Student: The target is ribosomal silencing factor RsfS from Fibrobacterota: MKNTAEKPLGGKELVDVVVKSAQEKLAEEIVVIDISELHGTADWFIICQGDNTVHNSAIAGGIVGSTKELGTRPWREEGSEEGRWVLIDYSDVVVHIMLPELRTYYDLEELWSKGKRTDIPGASS

The starting nanobody, numbered sequentially like the target, is: QLQLVESGGGLVQAGGSMRLSCAASRNIRYFLSGWHRQAPGKQRELVAKILDGGTDYADSVKGRFTISRDNTKNTVYLQMNSLKVEDTAVYYCAANEPGTIKRYWGQGTQVTVSS

Backbone model:
Amino acid sequence: MKNTAEKPLGGKELVDVVVKSAQEKLAEEIVVIDISELHGTADWFIICQGDNTVHNSAIAGGIVGSTKELGTRPWREEGSEEGRWVLIDYSDVVVHIMLPELRTYYDLEELWSKGKRTDIPGASS
Amino acid sequence: QLQLVESGGGLVQAGGSMRLSCAASRNIRYFLSGWHRQAPGKQRELVAKILDGGTDYADSVKGRFTISRDNTKNTVYLQMNSLKVEDTAVYYCAANEPGTIKRYWGQGTQVTVSS
Repeated sequence: MKNTAEKPLGGKELVDVVVKSAQEKLAEEIVVIDISELHGTADWFIICQGDNTVHNSAIAGGIVGSTKELGTRPWREEGSEEGRWVLIDYSDVVVHIMLPELRTYYDLEELWSKGKRTDIPGASS
Repeated sequence: QLQLVESGGGLVQAGGSMRLSCAASRNIRYFLSGWHRQAPGKQRELVAKILDGGTDYADSVKGRFTISRDNTKNTVYLQMNSLKVEDTAVYYCAANEPGTIKRYWGQGTQVTVSS
């Protein structure tokens, strides 16, 4: 068996780590969308929200910290200090963490309505 | 700083087609990009938006307009088919930056649909 233990996370394995990390930081309204059949640059789209900007920054830090411990760093991270609209790009997985009002206003989920959507229950539920 | 420059507008007969282009001064791959329009005497309204291959349209243009993006040219397009007189408006390109939440607008391009 070829050893791939040093490979960075990707695909569904990365999605699972992101979701678990978001849940541990009490992110709400976590949505995972499989967009691999669409003609975009990513395969997975993850959207969630915290209560406020500090909460969103903590969710972002939790995600990035957890994936980094497993050898995976984002290609790009925007907005984590401000916490209003955080973007974390892992190439095949893209994460958005938004204040509820911005999430509603921009309605990013409708953009990928043709993808395969999964709503993730909150932590400990 | 981001600059957006629209082009492609003009006069077209009803039932015709037209393609608008919005050239961005830098990479906008992560921006929520779109087109808005403002008809005479009316408020500016969203027409279409695009992010990472996902698209959404105002009901009034669904099936007739197609938004697309070429990341290698930093350009967003609006293909307008089956044009109607009520599509007459100034069309504005917009882009919303994650993180900063800044919204950028182009100067607009006039589209006039004659009967």

Tutor: All structures and outcomes here are computed predictions, untested by experiment.

Student: What comes of alanine in place of the binder's Asn96 and arginine in place of its Glu97?

Tutor: The predicted effect is positive, and both CDR3 mutations enter the working design. Ala96 gives up a hydrogen bond to the target's Tyr106 but still rests against it. Glu97 only grazed the target's Trp85, whereas Arg97 forms a salt bridge with target Glu78. That pairing may outweigh repulsion from the target's nearby Arg76, though neither mutation is tested alone.

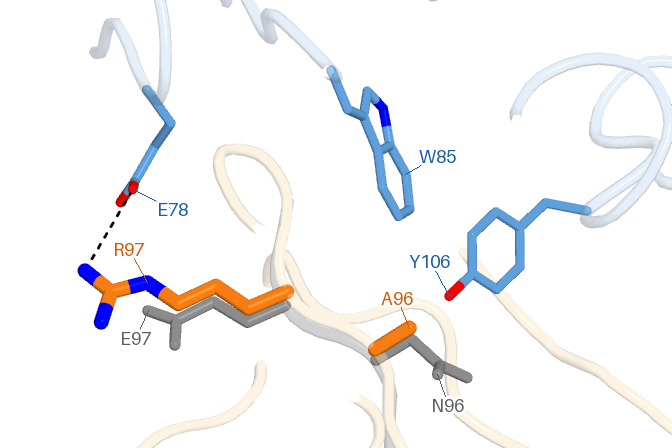
Alanine in place of Asn96 and arginine in place of Glu97, with old side chains gray, new ones orange, and target Glu78, Trp85 and Tyr106 blue. These views use one predicted model apiece and draw its polar contacts as dashes; the discussion ignores those that don't recur across predictions.

Student: What about histidine in place of Tyr30, proline in place of Ile101 and glutamate in place of Arg103?

Tutor: This round has a large positive predicted effect, and all three carry forward. In CDR1, His30 keeps only Leu87 of tyrosine's target partners, losing Arg76 and Asp89. Pro101 lies against target Trp85, Leu102 and Tyr106, where isoleucine met Arg84 and Leu102. Glu103 hydrogen-bonds to target Tyr106 as well as arginine's partner, Tyr105. Proline suits aromatic surfaces and carboxylates suit tyrosine hydroxyls, so either could contribute.

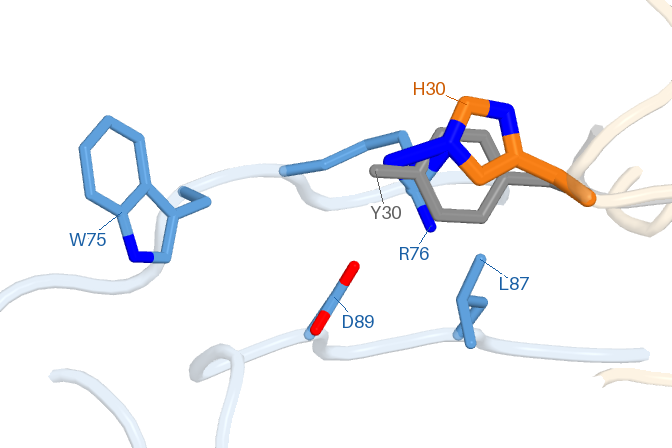
Histidine in place of Tyr30, with target Arg76, Leu87 and Asp89.

Student: And phenylalanine in place of Gly53, aspartate in place of Gly54 and tyrosine in place of Thr100?

Tutor: The predicted effect is strongly negative, so none is kept. The CDR2 glycines lay lightly against the target's Trp112, and Thr100's backbone bonded to target Arg84. Now the nanobody cannot be placed reliably, leaving no new contacts to explain the result.

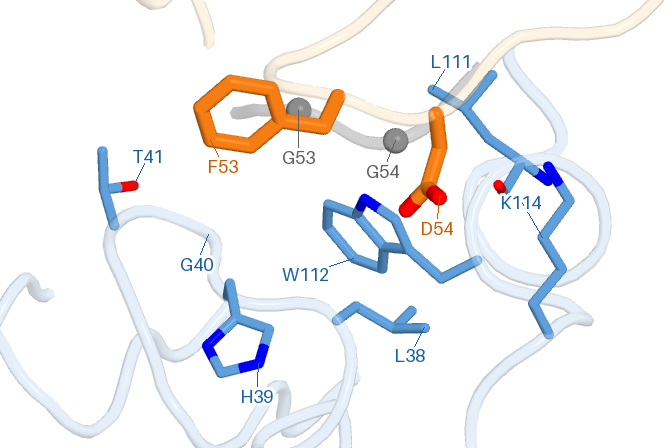
Phenylalanine in place of Gly53 and aspartate in place of Gly54, with target Leu38, Leu111 and Trp112.

Student: How about valine in place of Gly53, alanine in place of Asp56 and leucine in place of Pro98?

Tutor: Here the predicted effect is positive, and all three join the working design. Val53 reaches target Leu38 and Gly40, where glycine offered little. Ala56 still touches target Glu110 but removes a negative charge near it and Asp107, and the binder's Lys49 gains a salt bridge to Glu110. Leu98 stays on target Trp85 and trades Leu87 for His96. Less repulsion and new nonpolar contact plausibly offset the backbone hydrogen bonds lost at binder Thr55 and Gly99.

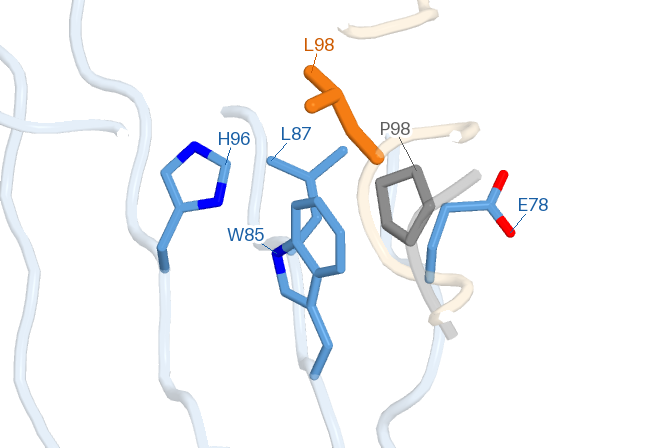
Leucine in place of Pro98, with target Trp85, Leu87 and His96.

Student: What happens with tyrosine in place of His30, asparagine in place of Asp52 and tyrosine in place of Arg97?

Tutor: They have a large negative predicted effect and are dropped. Asn52 keeps a hydrogen bond to target Thr41 but loses aspartate's bond to its backbone and close fit against Gly40 and Thr41. Tyr97 replaces the salt bridge with hydrogen bonds to target Arg76 and Glu78, while Tyr30 bonds to target Asp89 instead of Arg76. Removing either charge may be costly.

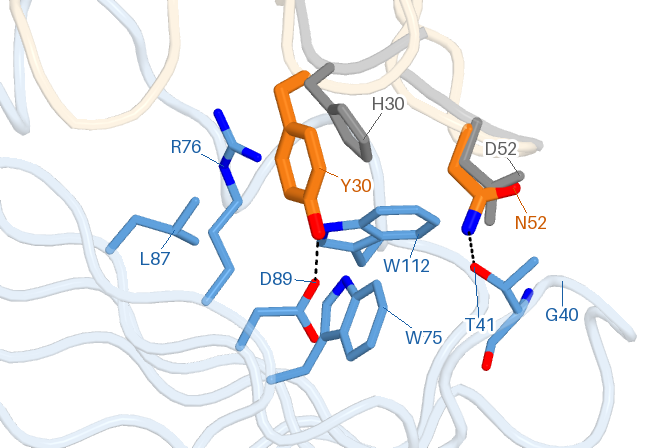
Asparagine in place of Asp52 and tyrosine in place of His30, with target Thr41, Arg76 and Asp89.

Student: And asparagine in place of Asp52, with valine in place of Ala56 and arginine in place of Tyr57?

Tutor: Again the predicted effect is strongly negative. Val56 adds contact with target Leu111, but Arg57 finds no lasting partner where tyrosine skimmed target Glu110. Asn52 sheds the same contacts as before, suggesting that this target loop prefers aspartate, a stronger hydrogen-bond acceptor.

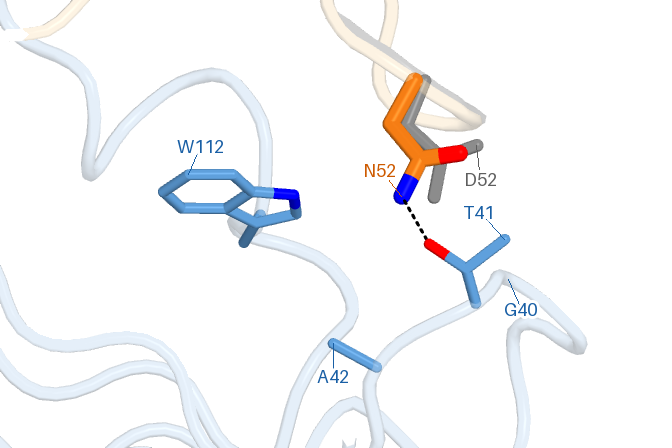
Asparagine in place of Asp52, with target Gly40, Thr41 and Ala42.

Student: What of tyrosine in place of Leu32, glycine in place of Arg97 and aspartate in place of Gly99?

Tutor: The predicted effect is negative by a wide margin. Tyr32 keeps the target's Tyr106 and Leu111 but misses Leu108, and Gly97 has no side chain for the salt bridge. Asp99, like glycine, hardly engages the target, and its charge may be unwelcome near target Glu82.

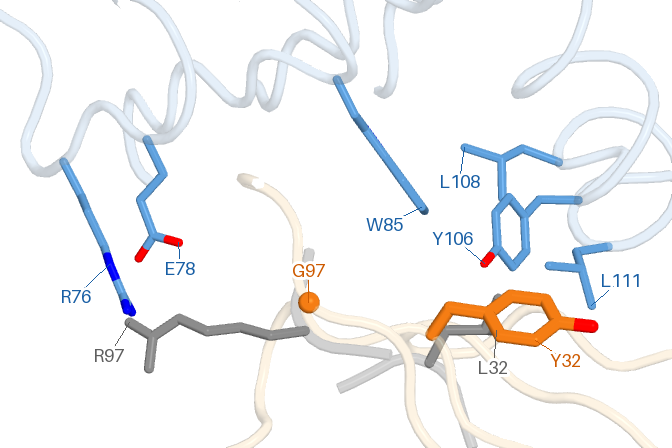
Tyrosine in place of Leu32 and glycine in place of Arg97, with target Glu78, Tyr106 and Leu108.

Student: How do asparagine in place of His30, isoleucine in place of Leu32 and valine in place of Ala96 fare?

Tutor: Their predicted effect is negative. Asn30 still bonds to target Arg76 without lying against it, and Val96 stays on target Tyr106. Ile32 keeps target Leu108 but loses Tyr106 and Leu111, so shape may matter there as well as hydrophobicity.

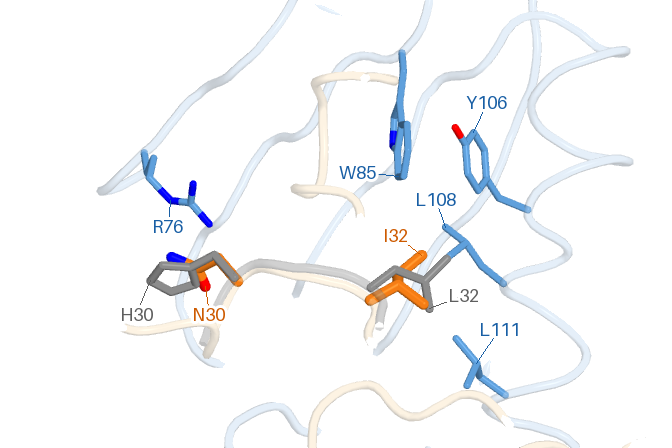
Isoleucine in place of Leu32 and asparagine in place of His30, with target Arg76, Tyr106, Leu108 and Leu111.

Student: And phenylalanine in place of His30, with glycine in place of Val53?

Tutor: This pair also has a negative predicted effect. Phe30 leans on target Trp75 and Arg76, but its ring cannot make histidine's hydrogen bond. Gly53 gives up valine's fit against target Leu38 and Gly40. Either loss could be responsible.

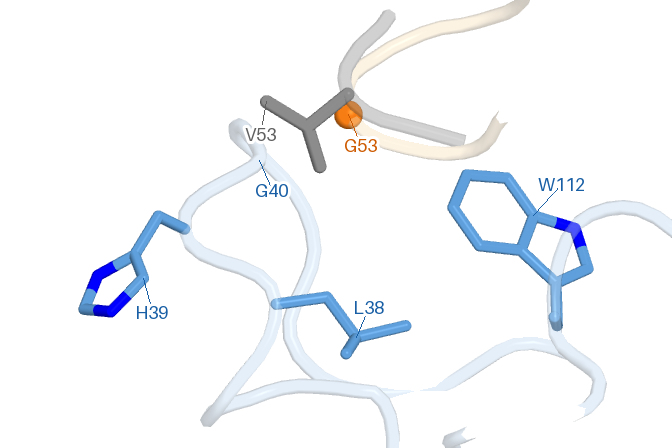
Glycine in place of Val53, with target Leu38, Gly40 and Trp112.

Student: What about glutamine in place of Lys49, tyrosine in place of Thr55 and glycine in place of Arg97?

Tutor: A strongly negative effect is predicted. Lys49 bonded to the target backbone at Tyr106 and Asp107 and paired with Glu110, and neutral glutamine does neither. Gly97 loses the bridge to target Glu78. Tyr55 gains hydrogen bonds to target Lys114 and the Leu111 backbone, apparently too little compensation.

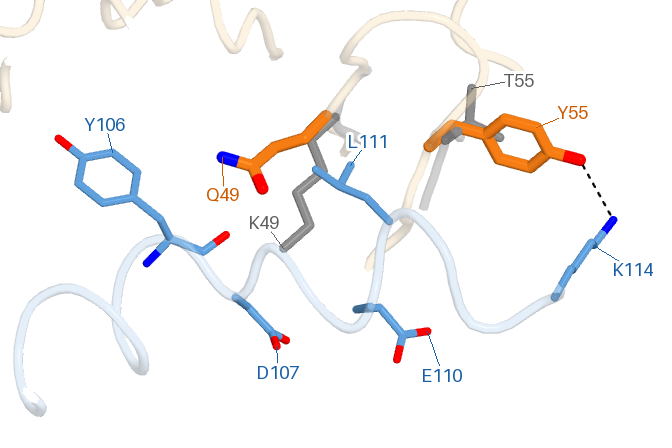
Glutamine in place of Lys49 and tyrosine in place of Thr55, with target Asp107, Glu110 and Lys114.

Student: What follows from isoleucine in place of Asp52 and tryptophan in place of Arg97?

Tutor: The predicted effect is large and negative, and no dependable binding arrangement emerges. These hydrophobic side chains cannot reproduce aspartate's bonds to target Thr41 or arginine's bridge to target Glu78, a possible cause.

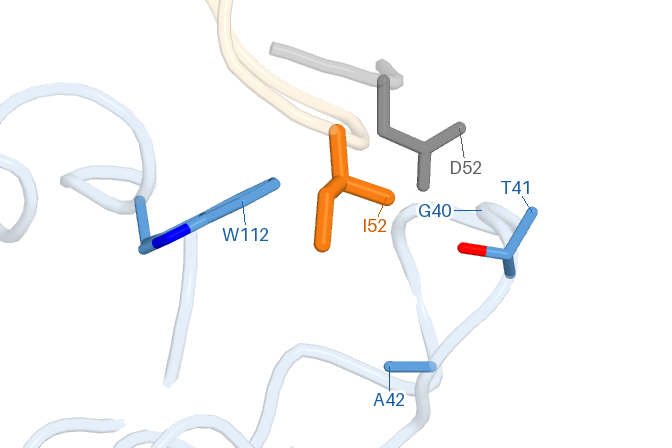
Isoleucine in place of Asp52, laid onto the working design's pose, with target Gly40 and Thr41.

Student: And glutamate in place of Leu32, arginine in place of Lys49 and tyrosine in place of Gly54?

Tutor: That round's predicted effect is strongly negative too, with the nanobody's position uncertain. A charge where Leu32 met the target's Tyr106, Leu108 and Leu111 could be unfavorable, but the three mutations cannot be separated.

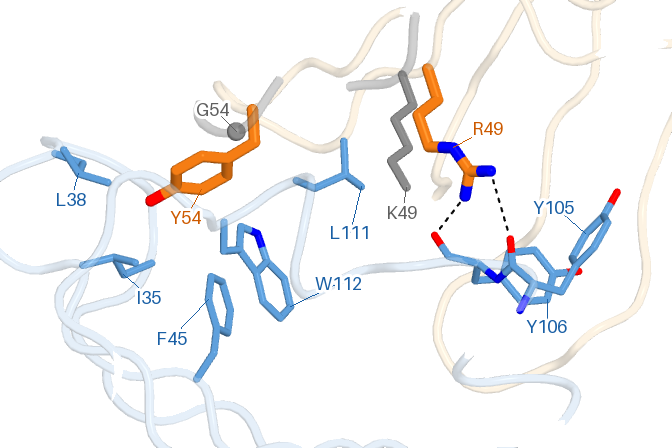
Arginine in place of Lys49 and tyrosine in place of Gly54, with target Tyr106, Leu111 and Trp112.

Student: How about arginine in place of Lys49, valine in place of Leu98 and tryptophan in place of Glu103?

Tutor: Together they have a large negative predicted effect. Arg49 keeps the bond to target Tyr106's backbone but loses Asp107 and Glu110, so positive charge alone seems insufficient. Val98 exchanges target His96 for Leu87. Trp103 touches target Tyr106 but lacks glutamate's hydrogen bonds to it and Tyr105.

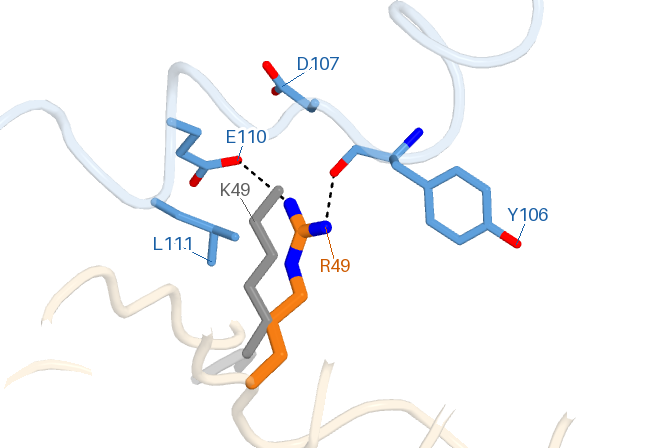
Arginine in place of Lys49, with target Tyr106, Asp107 and Glu110.

Student: And phenylalanine in place of Leu51, with valine in place of Leu98?

Tutor: The predicted effect is sharply negative. Although larger, Phe51 only brushes target Leu111, against which leucine sat closely. The shorter Val98 again keeps target Trp85 but misses His96. Both mutations remain hydrophobic, which points to shape as the likely problem.

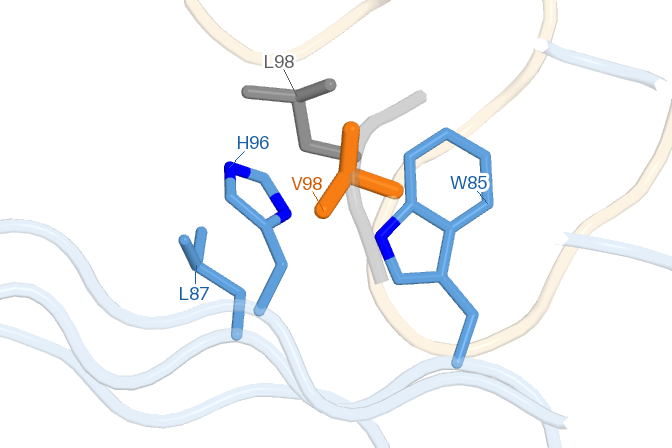
Valine in place of Leu98, with target Trp85, Leu87 and His96.

Student: What comes of tyrosine in place of Leu32, leucine in place of Ile50 and glutamine in place of Arg97?

Tutor: A negative effect is predicted. This time Tyr32 keeps target Tyr106 and Leu108 but misses Leu111, again covering only part of leucine's patch. Gln97 loses the salt bridge, and binder His30 loses its bond to target Arg76. Position 50 makes little contact either way.

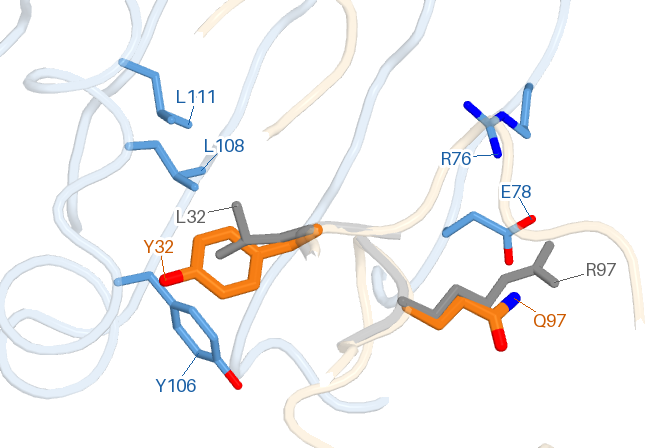
Tyrosine in place of Leu32 and glutamine in place of Arg97, with target Glu78, Leu108 and Leu111.

Student: And leucine in place of Ile50, arginine in place of Gly54 and histidine in place of Arg97?

Tutor: Their predicted effect is strongly negative, with no trustworthy placement on the target. Mostly neutral histidine is probably a poor substitute opposite target Glu78. Every replacement of binder Gly54 has accompanied an uncertain pose, so the loop may need glycine's small size or flexibility, though other mutations were always present.

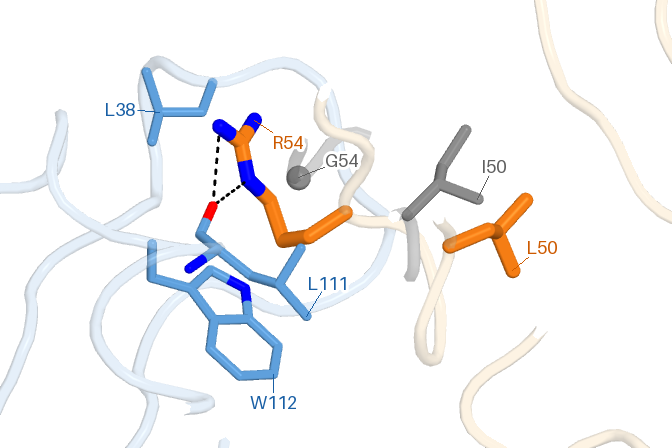
Arginine in place of Gly54 and leucine in place of Ile50, with target Leu38, Leu111 and Trp112.

Student: What about lysine in place of Leu32, leucine in place of Gly99 and tyrosine in place of Glu103?

Tutor: The predicted effect is heavily negative, and the modelled complex is too uncertain to read contacts from. Lysine may clash with the nonpolar patch, leucine may crowd the space beside target Trp85, and tyrosine may forfeit glutamate's hydrogen bonds.

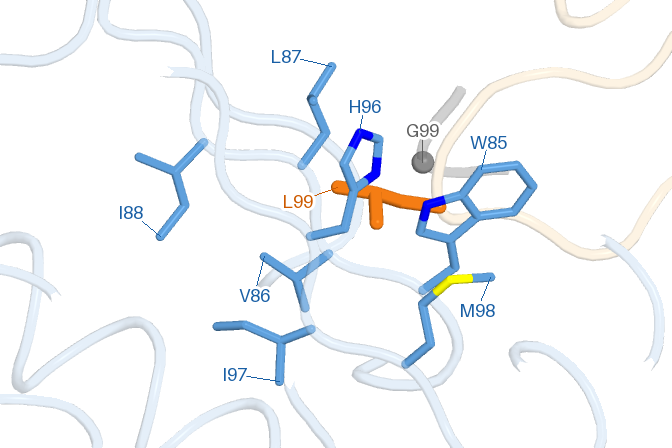
Leucine in place of Gly99, laid onto the working design's pose, with target Trp85, Leu87 and His96.

Student: Which design comes out best overall?

Tutor: The working design from the fourth round, carrying His30, Val53, Ala56, Ala96, Arg97, Leu98, Pro101 and Glu103. Their combined predicted effect is strongly positive relative to the start, and the interface is modelled with confidence. Its sequence is: QLQLVESGGGLVQAGGSMRLSCAASRNIRHFLSGWHRQAPGKQRELVAKILDVGTAYADSVKGRFTISRDNTKNTVYLQMNSLKVEDTAVYYCAAARLGTPKEYWGQGTQVTVSS

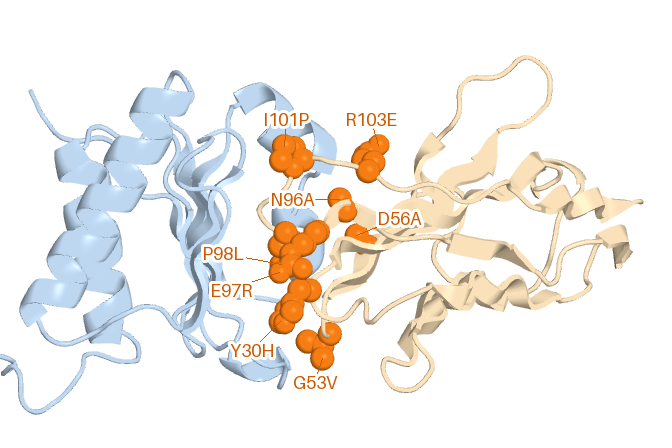
The whole final complex, with the target pale blue, the binder pale orange and side chains that differ from the start as orange spheres.

Student: So what does this target want from a binder?

Tutor: Since the mutations came in groups, individual preferences are inferences. The predictions favor well-fitted nonpolar side chains: Leu32 and Leu51 on the target's helical patch of Tyr106, Leu108 and Leu111, Val53 against its Leu38, and Leu98 and Pro101 around its Trp85. Small, neutral alanine appears to suit binder positions 56 and 96.

They also favor specific polar partners: Lys49 for the target's Glu110 and nearby backbone, Asp52 for its Thr41, Arg97 for its Glu78, Glu103 for its Tyr105 and Tyr106, and His30 for its Arg76.

On the binder, they argue against removing those charges, adding charge at 32, placing an acid at 56 or giving Gly54 a side chain. Even conservative choices, such as arginine at 49, asparagine at 52, isoleucine at 32 or valine at 98, appear only in rounds with negative predicted effects.